# Designing a minibinder for a KilA-N domain-containing protein from Massilia

Target sequence: MTALVTAEYQGVAFSFQDDGWFNATAAAKRYGKEAGEWLRLPTTVEYLGAIARKHGKIPHLKTKRGRPDLGGGTWLHPKLAVMFARWLDVDFALWCDDQIEHLLRGEPLDGELADELSTVAERMPLYLAAAHALRRFRLAFPVSYRAFNAAAGSTNFRFMTKGQASRVVPVAARIASGTDTLDDWRLLHATGQLSTTGAGQLPLSGFEEVAD

Starting binder: DEETEKRLREVKELLIKVAKILKKGGFSDEEIKSALRSILSEFSRDVEDYFSSDDVLDRIISA

Co-folded model of the target and the binder:
Amino acid sequence: MTALVTAEYQGVAFSFQDDGWFNATAAAKRYGKEAGEWLRLPTTVEYLGAIARKHGKIPHLKTKRGRPDLGGGTWLHPKLAVMFARWLDVDFALWCDDQIEHLLRGEPLDGELADELSTVAERMPLYLAAAHALRRFRLAFPVSYRAFNAAAGSTNFRFMTKGQASRVVPVAARIASGTDTLDDWRLLHATGQLSTTGAGQLPLSGFEEVAD
Amino acid sequence: DEETEKRLREVKELLIKVAKILKKGGFSDEEIKSALRSILSEFSRDVEDYFSSDDVLDRIISA
Repeated sequence: MTALVTAEYQGVAFSFQDDGWFNATAAAKRYGKEAGEWLRLPTTVEYLGAIARKHGKIPHLKTKRGRPDLGGGTWLHPKLAVMFARWLDVDFALWCDDQIEHLLRGEPLDGELADELSTVAERMPLYLAAAHALRRFRLAFPVSYRAFNAAAGSTNFRFMTKGQASRVVPVAARIASGTDTLDDWRLLHATGQLSTTGAGQLPLSGFEEVAD
Repeated sequence: DEETEKRLREVKELLIKVAKILKKGGFSDEEIKSALRSILSEFSRDVEDYFSSDDVLDRIISA
């Protein structure tokens, strides 16, 4: 009887066994998909071939009887986790692509490839700032999210790294406490994400102030 | 398990805090639910599904 551990892998929720194998059926169900669909893709077959050439043949799947919430379904080898997660979650795939694009351009990576993802507690000021921005300025949540993500160098909050969060959390904390400064709003306006649709009057909206 | 329960409690506390902020701002229950669903869309599917029902959101808004 194997204990199941639910954990997030790069922001994608998985159930794991002791040996690092993960329940693809359960993960796919959470996304309204089927693990078999992924396994039949030509790219998946090619990837398994590449693994075999590089690391030798490995058993890549095993099946267990029963309901997925009780551990049933298709279990996949840990080496397949990233590719499977990219197929499951388009936001994760985009995040991965953005990191690779930065590497190819010779630009610094957003929070480094190995940097840990932020926790909900670490992002709390961002959610609270969005609520306070809505209350104070009628700024819709999606606009706040886009502005904070752009300022942090992130594509979405789920995949914001600790380093990315540290860049924007102080601004968010000041917005939530009402101690936000003109420099805070200058930073957010520079993202280009605050233009137009908010309707409310934001600090520095429509104003040109004297530079320092 | 224990980690899952901790994560759900953290999200619940976040949703309650946001609901209280928006209540003080004079937002209707409908507007508050819309905002809470927007927050939930930023979490994994299992967390979003756990909180998405009107029953759960009504309890959070009433807390």

None of these binders has been made or assayed, so every structure and outcome below is a prediction.

## Mutant 1

Replacing binder Leu22 with Phe, Phe27 with Leu and Ile39 with Val is predicted to diminish binding greatly. Originally, Leu22 in helix 1 rests on target Leu134, loop residue Phe27 on target Leu134, Arg135 and Arg138, and Ile39 in helix 2 on target Tyr127 and Phe141. The mutant has no reliable pose, leaving the cause unclear, and the starting design is kept.

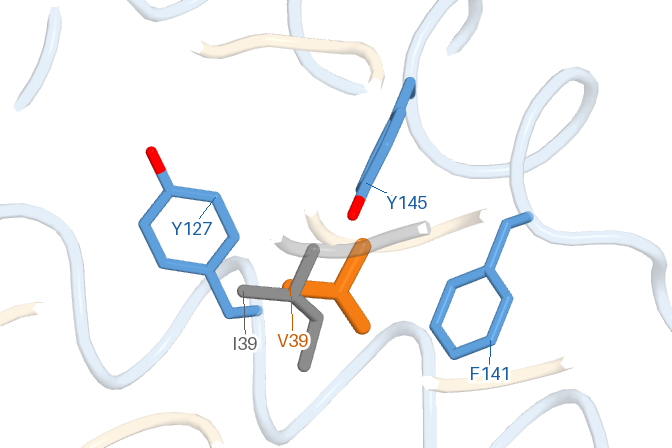
Binder Ile39 to Val beside target Tyr127, Phe141 and Tyr145, with the old side chain gray, the new one orange and target residues blue. In every panel, a dashed line is a polar contact in that particular model; the text follows the consensus of the predictions, so the two can differ.

## Mutant 2

With Thr4 to Arg, Phe27 to Leu, Phe43 to Gln and Asp49 to Glu, the binder is superior by the score. Loop residue Phe43 lay against target Val120 and Tyr127; Gln43 instead hydrogen-bonds to that tyrosine, which may favor a polar partner. Leu27 retains only target Leu134, while Arg4 and Glu49 make no lasting contact. No replacement is isolated, and all four enter the best design so far.

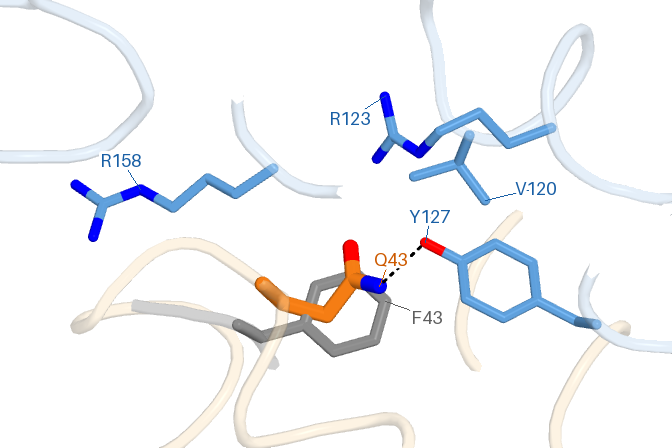
Binder Phe43 to Gln near target Val120, Arg123 and Tyr127.

## Mutant 3

Ala35 to Gly, Arg45 to Lys and Asp55 to Glu together are expected to reduce affinity. Binder Ala35 in helix 2 packs against target Phe141, which glycine, lacking the methyl group, only grazes. Binder Leu22 gains that contact, however, and positions 45 and 55 have no steady partner, so the explanation is uncertain. Mutant 2 stays.

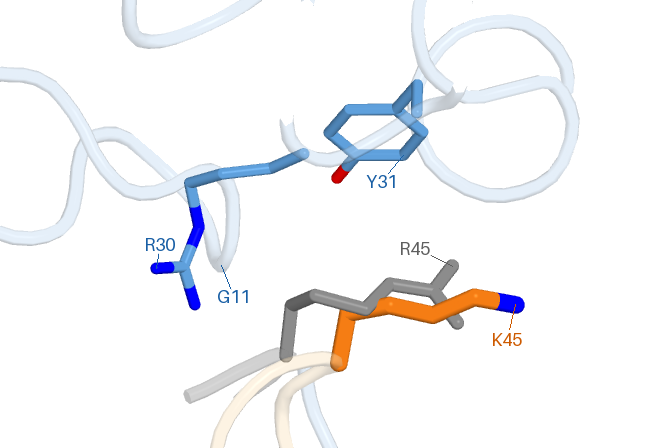
Binder Arg45 to Lys near target Arg30 and Tyr31.

## Mutant 4

Changing Glu42 to Gln and Glu49 to Gln makes the protein far less likely to bind, by the model. In helix 2, Gln42 preserves the glutamate's contact with target Tyr145 and its hydrogen bond to the target Phe157 backbone, but stops packing against Phe157. Position 49 remains unengaged. Two negative charges disappear, and a carboxylate may be the better acceptor for the backbone NH. Neither replacement is kept.

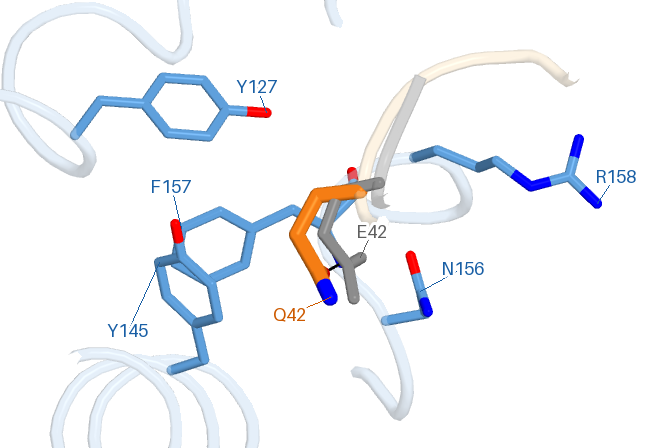
Binder Glu42 to Gln with target Tyr145, Phe157 and Arg158.

## Mutant 5

Val18 to Phe, Ile21 to Ser, Leu22 to Phe and Glu49 to Leu give a mutant far inferior by the score. The three original helix 1 residues surround target Ala131, with Ile21 also reaching target His132 and Arg135. Two rings might crowd this patch while serine leaves it underfilled, but no trustworthy pose emerges. Mutant 2 remains the best design so far.

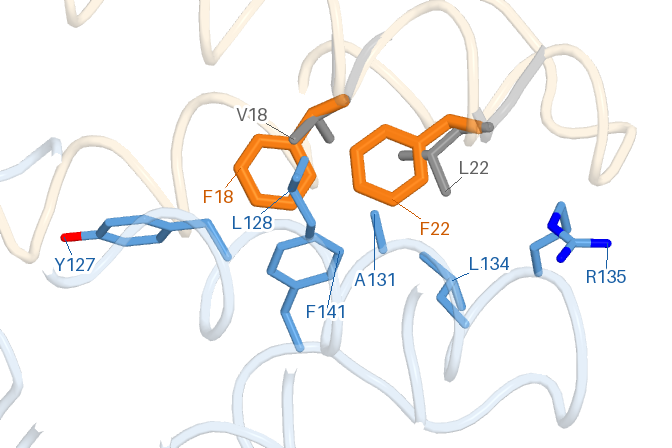
Binder Leu22 to Phe and Val18 to Phe, laid onto the earlier pose, near target Ala131 and Leu134.

## Mutant 6

Pairing Glu10 to Asp with Leu14 to Phe is expected to reduce affinity sharply. In helix 1, the shorter Asp10 loses faint contacts with target Val120 and Ala121. Phe14 keeps the leucine's partners, target Met124 and Tyr127, and adds Leu128. More contact need not mean a better fit, and the pair is discarded.

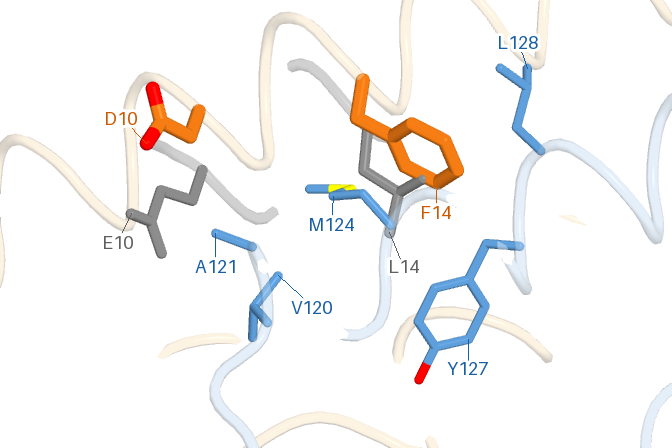
Binder Leu14 to Phe and Glu10 to Asp beside target Val120, Met124 and Tyr127.

## Mutant 7

Leu14 to Phe, Gln43 to Glu and Glu49 to Lys are predicted to diminish binding substantially. Glu43 keeps the hydrogen bond to target Tyr127 and adds a salt bridge to target Arg123. Meanwhile, binder Val18 leaves target Ala131, and binder Glu42 loses its bond to the target Phe157 backbone. Phe14, shared with mutant 6, may shift the helices unfavorably. Mutant 2 is retained.

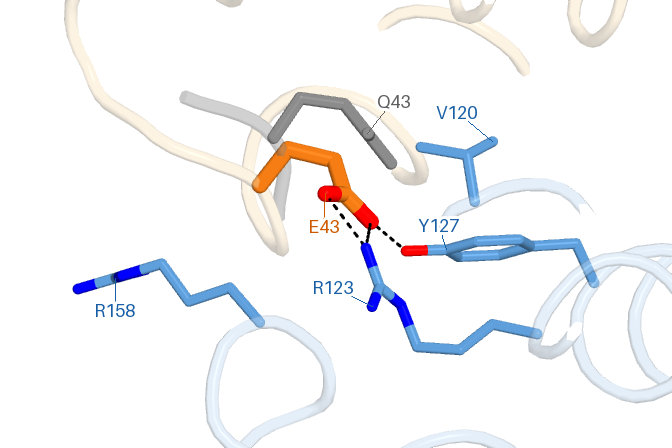
Binder Gln43 to Glu with target Arg123, Tyr127 and Arg158.

## Mutant 8

Introducing Ile21 to Met and Gly25 to Tyr leaves the binder far inferior by the score. Tyr25, late in helix 1, hydrogen-bonds to target His132 and packs on target Arg135, but Met21 gives up both of these partners. Binder Val18 and Leu22 lose target Ala131 and Leu134, respectively, suggesting that the helix is displaced. Both replacements are dropped.

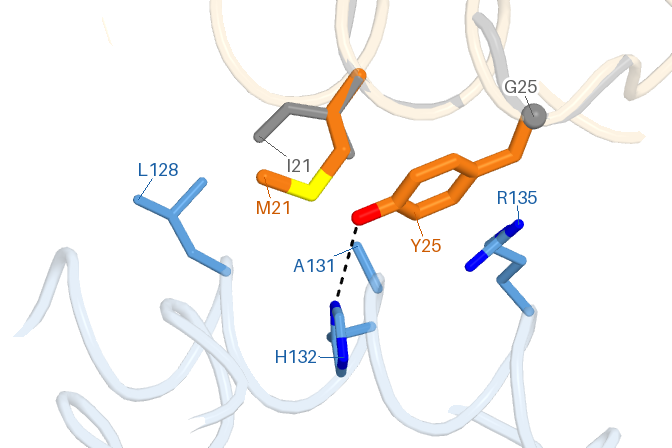
Binder Ile21 to Met and Gly25 to Tyr, with the old binder laid onto the new pose, near target His132 and Arg135.

## Mutant 9

By the model, a binder carrying Val18 to Pro, Ser38 to Ile, Glu42 to Ile and Glu49 to Lys is much less likely to bind. No dependable pose is found. Proline tends to disrupt helices, and isoleucine cannot reproduce the side-chain hydrogen bond from binder Glu42 to the target backbone; either could matter. Mutant 2 stands.

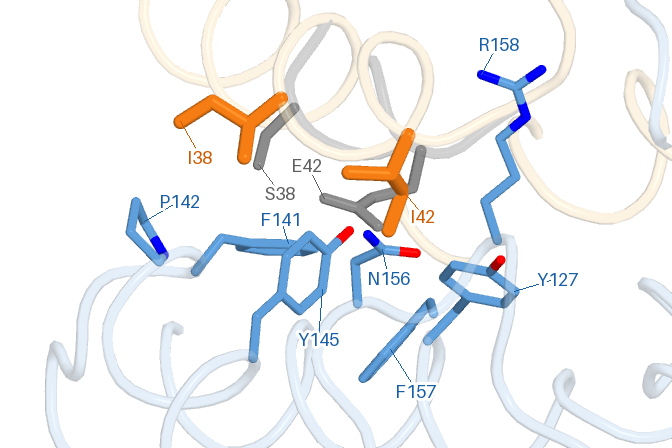
Binder Glu42 to Ile and Ser38 to Ile, laid onto the earlier pose, near target Tyr145 and Phe157.

## Mutant 10

A large reduction in affinity is expected from Leu14 to Arg, Ile21 to Met and Arg45 to Lys. The pose is again unreliable. Arg14 would place a charge against target Met124 and Tyr127, a plausible penalty, though Met21 also appeared in mutant 8. Nothing is carried forward.

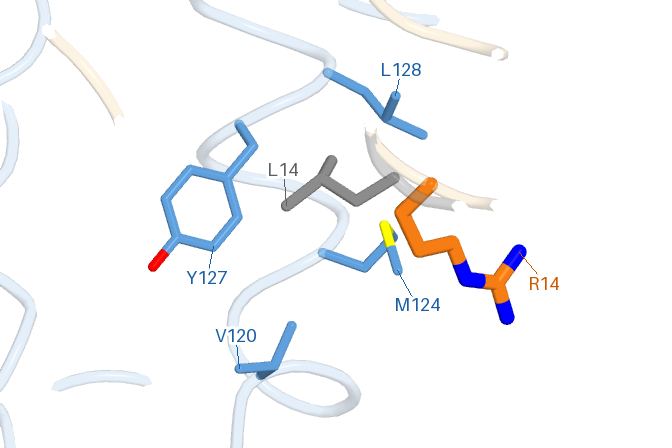
Binder Leu14 to Arg, laid onto the earlier pose, beside target Met124 and Tyr127.

## Mutant 11

Combining Ala35 to Gly, Ile39 to Val and Arg45 to Lys is predicted to boost binding greatly. Val39 keeps the isoleucine's contacts with target Tyr127 and Phe141, and the backbones of binder residues 38 and 39 now hydrogen-bond to target Tyr145. Binder Leu14 also gains target Leu128. Smaller side chains may let helix 2 settle closer. Comparison with mutant 3 points toward Val39, although that mutant also differed at position 55. This becomes the best design so far.

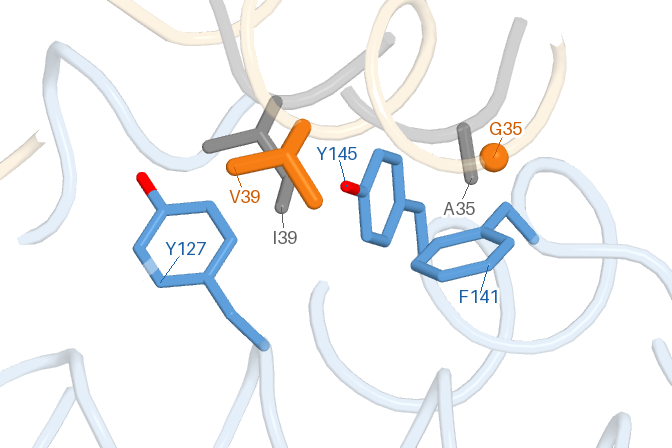
Binder Ile39 to Val and Ala35 to Gly against target Tyr127, Phe141 and Tyr145.

## Mutant 12

Leu14 to Met, Leu22 to Phe, Lys24 to Glu and Leu27 to Tyr prove far inferior by the score. Met14 loses target Leu128, Phe22 trades target Ala131 for Phe141, and Tyr27 only brushes target Leu134 and Arg135. Binder Val18 also leaves target Ala131. Phe22 has now appeared in three poor mutants, though never alone. Mutant 11 stays.

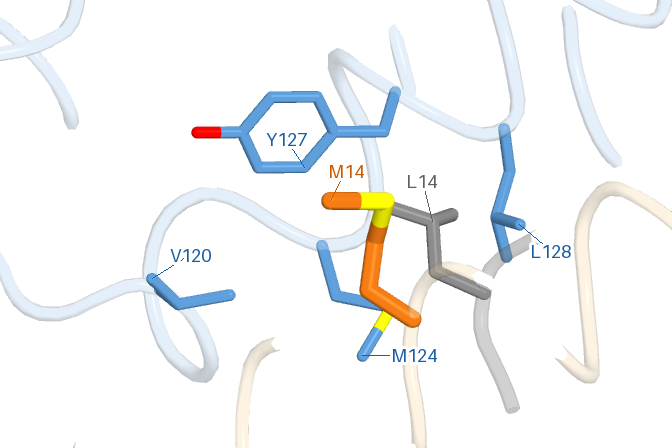
Binder Leu14 to Met near target Met124, Tyr127 and Leu128.

## Mutant 13

Gly25 to Ala with Asp58 to Ser is expected to leave affinity about unchanged. Ala25 preserves a backbone hydrogen bond to target Arg138 and adds packing on target Arg135, while binder Glu42 loses a bond to the target Arg158 backbone. Position 58, in helix 4, has no steady partner. Mutant 11 is kept.

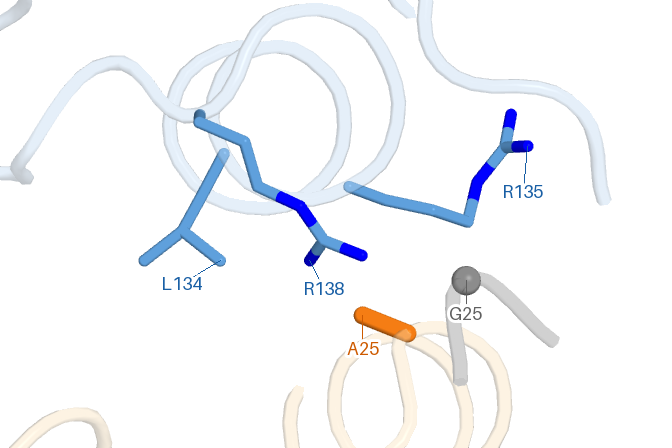
Binder Gly25 to Ala beside target Arg135 and Arg138.

## Mutant 14

Gly25 to Ala, Ser38 to Asn and Ser41 to Glu make binding far less likely, by the model. Asn38 retains the serine's contacts with target Phe141 and Tyr145, but binder Val39 loses Phe141, and Glu41 loses a glancing contact with Tyr145. Because Ala25 was tolerated in mutant 13, suspicion falls on the two helix 2 replacements. None is adopted.

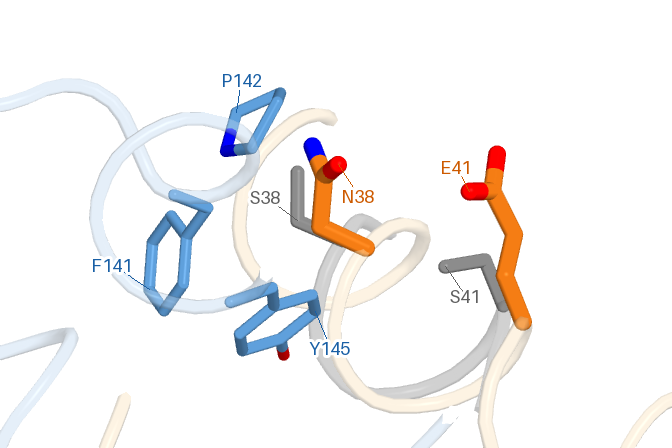
Binder Ser38 to Asn and Ser41 to Glu near target Phe141 and Tyr145.

## Mutant 15

Replacing Ile21 with Gln and Lys24 with Trp is predicted to diminish binding markedly. Gln21 merely skims target Ala131, His132 and Arg135, where isoleucine packed, and Trp24 finds no stable partner. Binder Leu14 and Val18 lose contacts too, suggesting that a branched, nonpolar residue at 21 helps seat helix 1. Mutant 11 remains the best design so far.

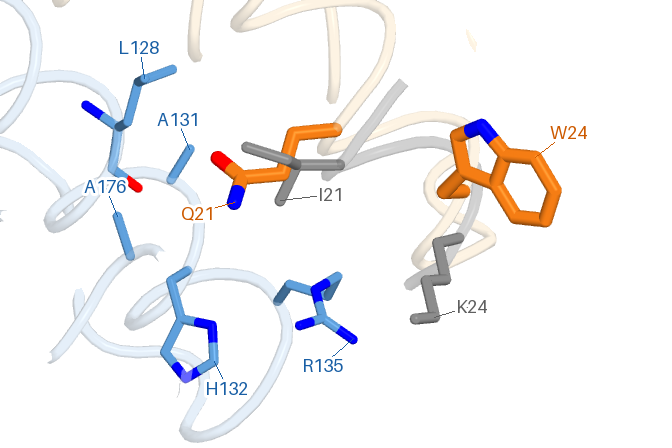
Binder Ile21 to Gln and Lys24 to Trp near target Ala131, His132 and Arg135.

## Mutant 16

Leu27 to Ser together with Ser41 to Glu is expected to enhance affinity. Ser27 gives up target Leu134, but binder Glu31 takes over that packing and forms a salt bridge with target Arg138, perhaps using the vacated space. Glu41 only grazes target Asp91. Its presence here makes Asn38 the likelier liability in mutant 14. Both replacements are kept.

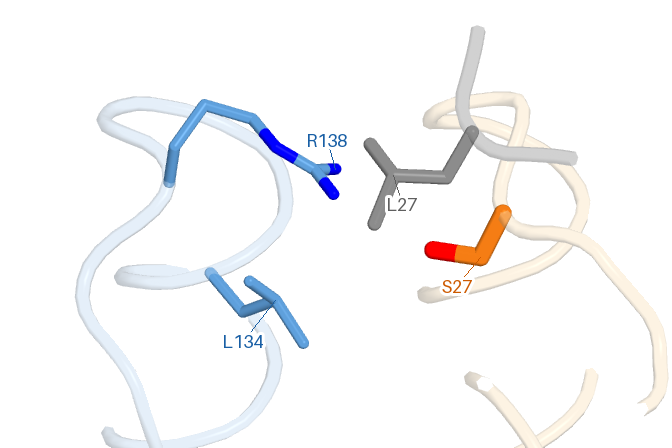
Binder Leu27 to Ser beside target Leu134 and Arg138.

## What the predictions favor

Mutant 16 is the best design overall, far superior to the start by the score and with a confidently modelled interface.

Final binder: DEEREKRLREVKELLIKVAKILKKGGSSDEEIKSGLRSVLEEQSKDVEEYFSSDDVLDRIISA

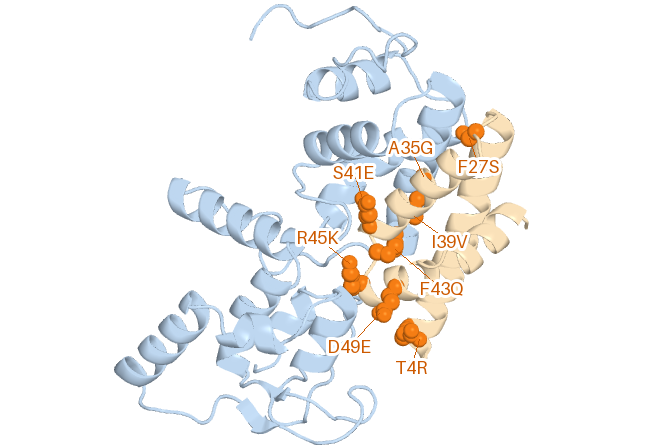
The final complex, with the target pale blue, the binder pale orange and side chains that differ from the start as orange spheres.

The predictions favor aliphatic side chains on binder helix 1: Leu14 against target Met124, Tyr127 and Leu128, and Val18, Ile21 and Leu22 around target Ala131. On helix 2, they favor compact residues, Gly35, Ser38 and Val39, with the backbone of the last two hydrogen-bonded to target Tyr145.

Polar groups complete the modelled interface. Binder Glu42 bonds to the backbone of target Phe157 and Arg158, Gln43 to target Tyr127, and Glu31 pairs with target Arg138 alongside a small Ser27.

Since replacements always came in groups, the cautions are inferences: avoid aromatic rings at binder positions 14, 18 and 22, a positive charge at 14, larger residues at 38, and the loss of Ile21 or Glu42.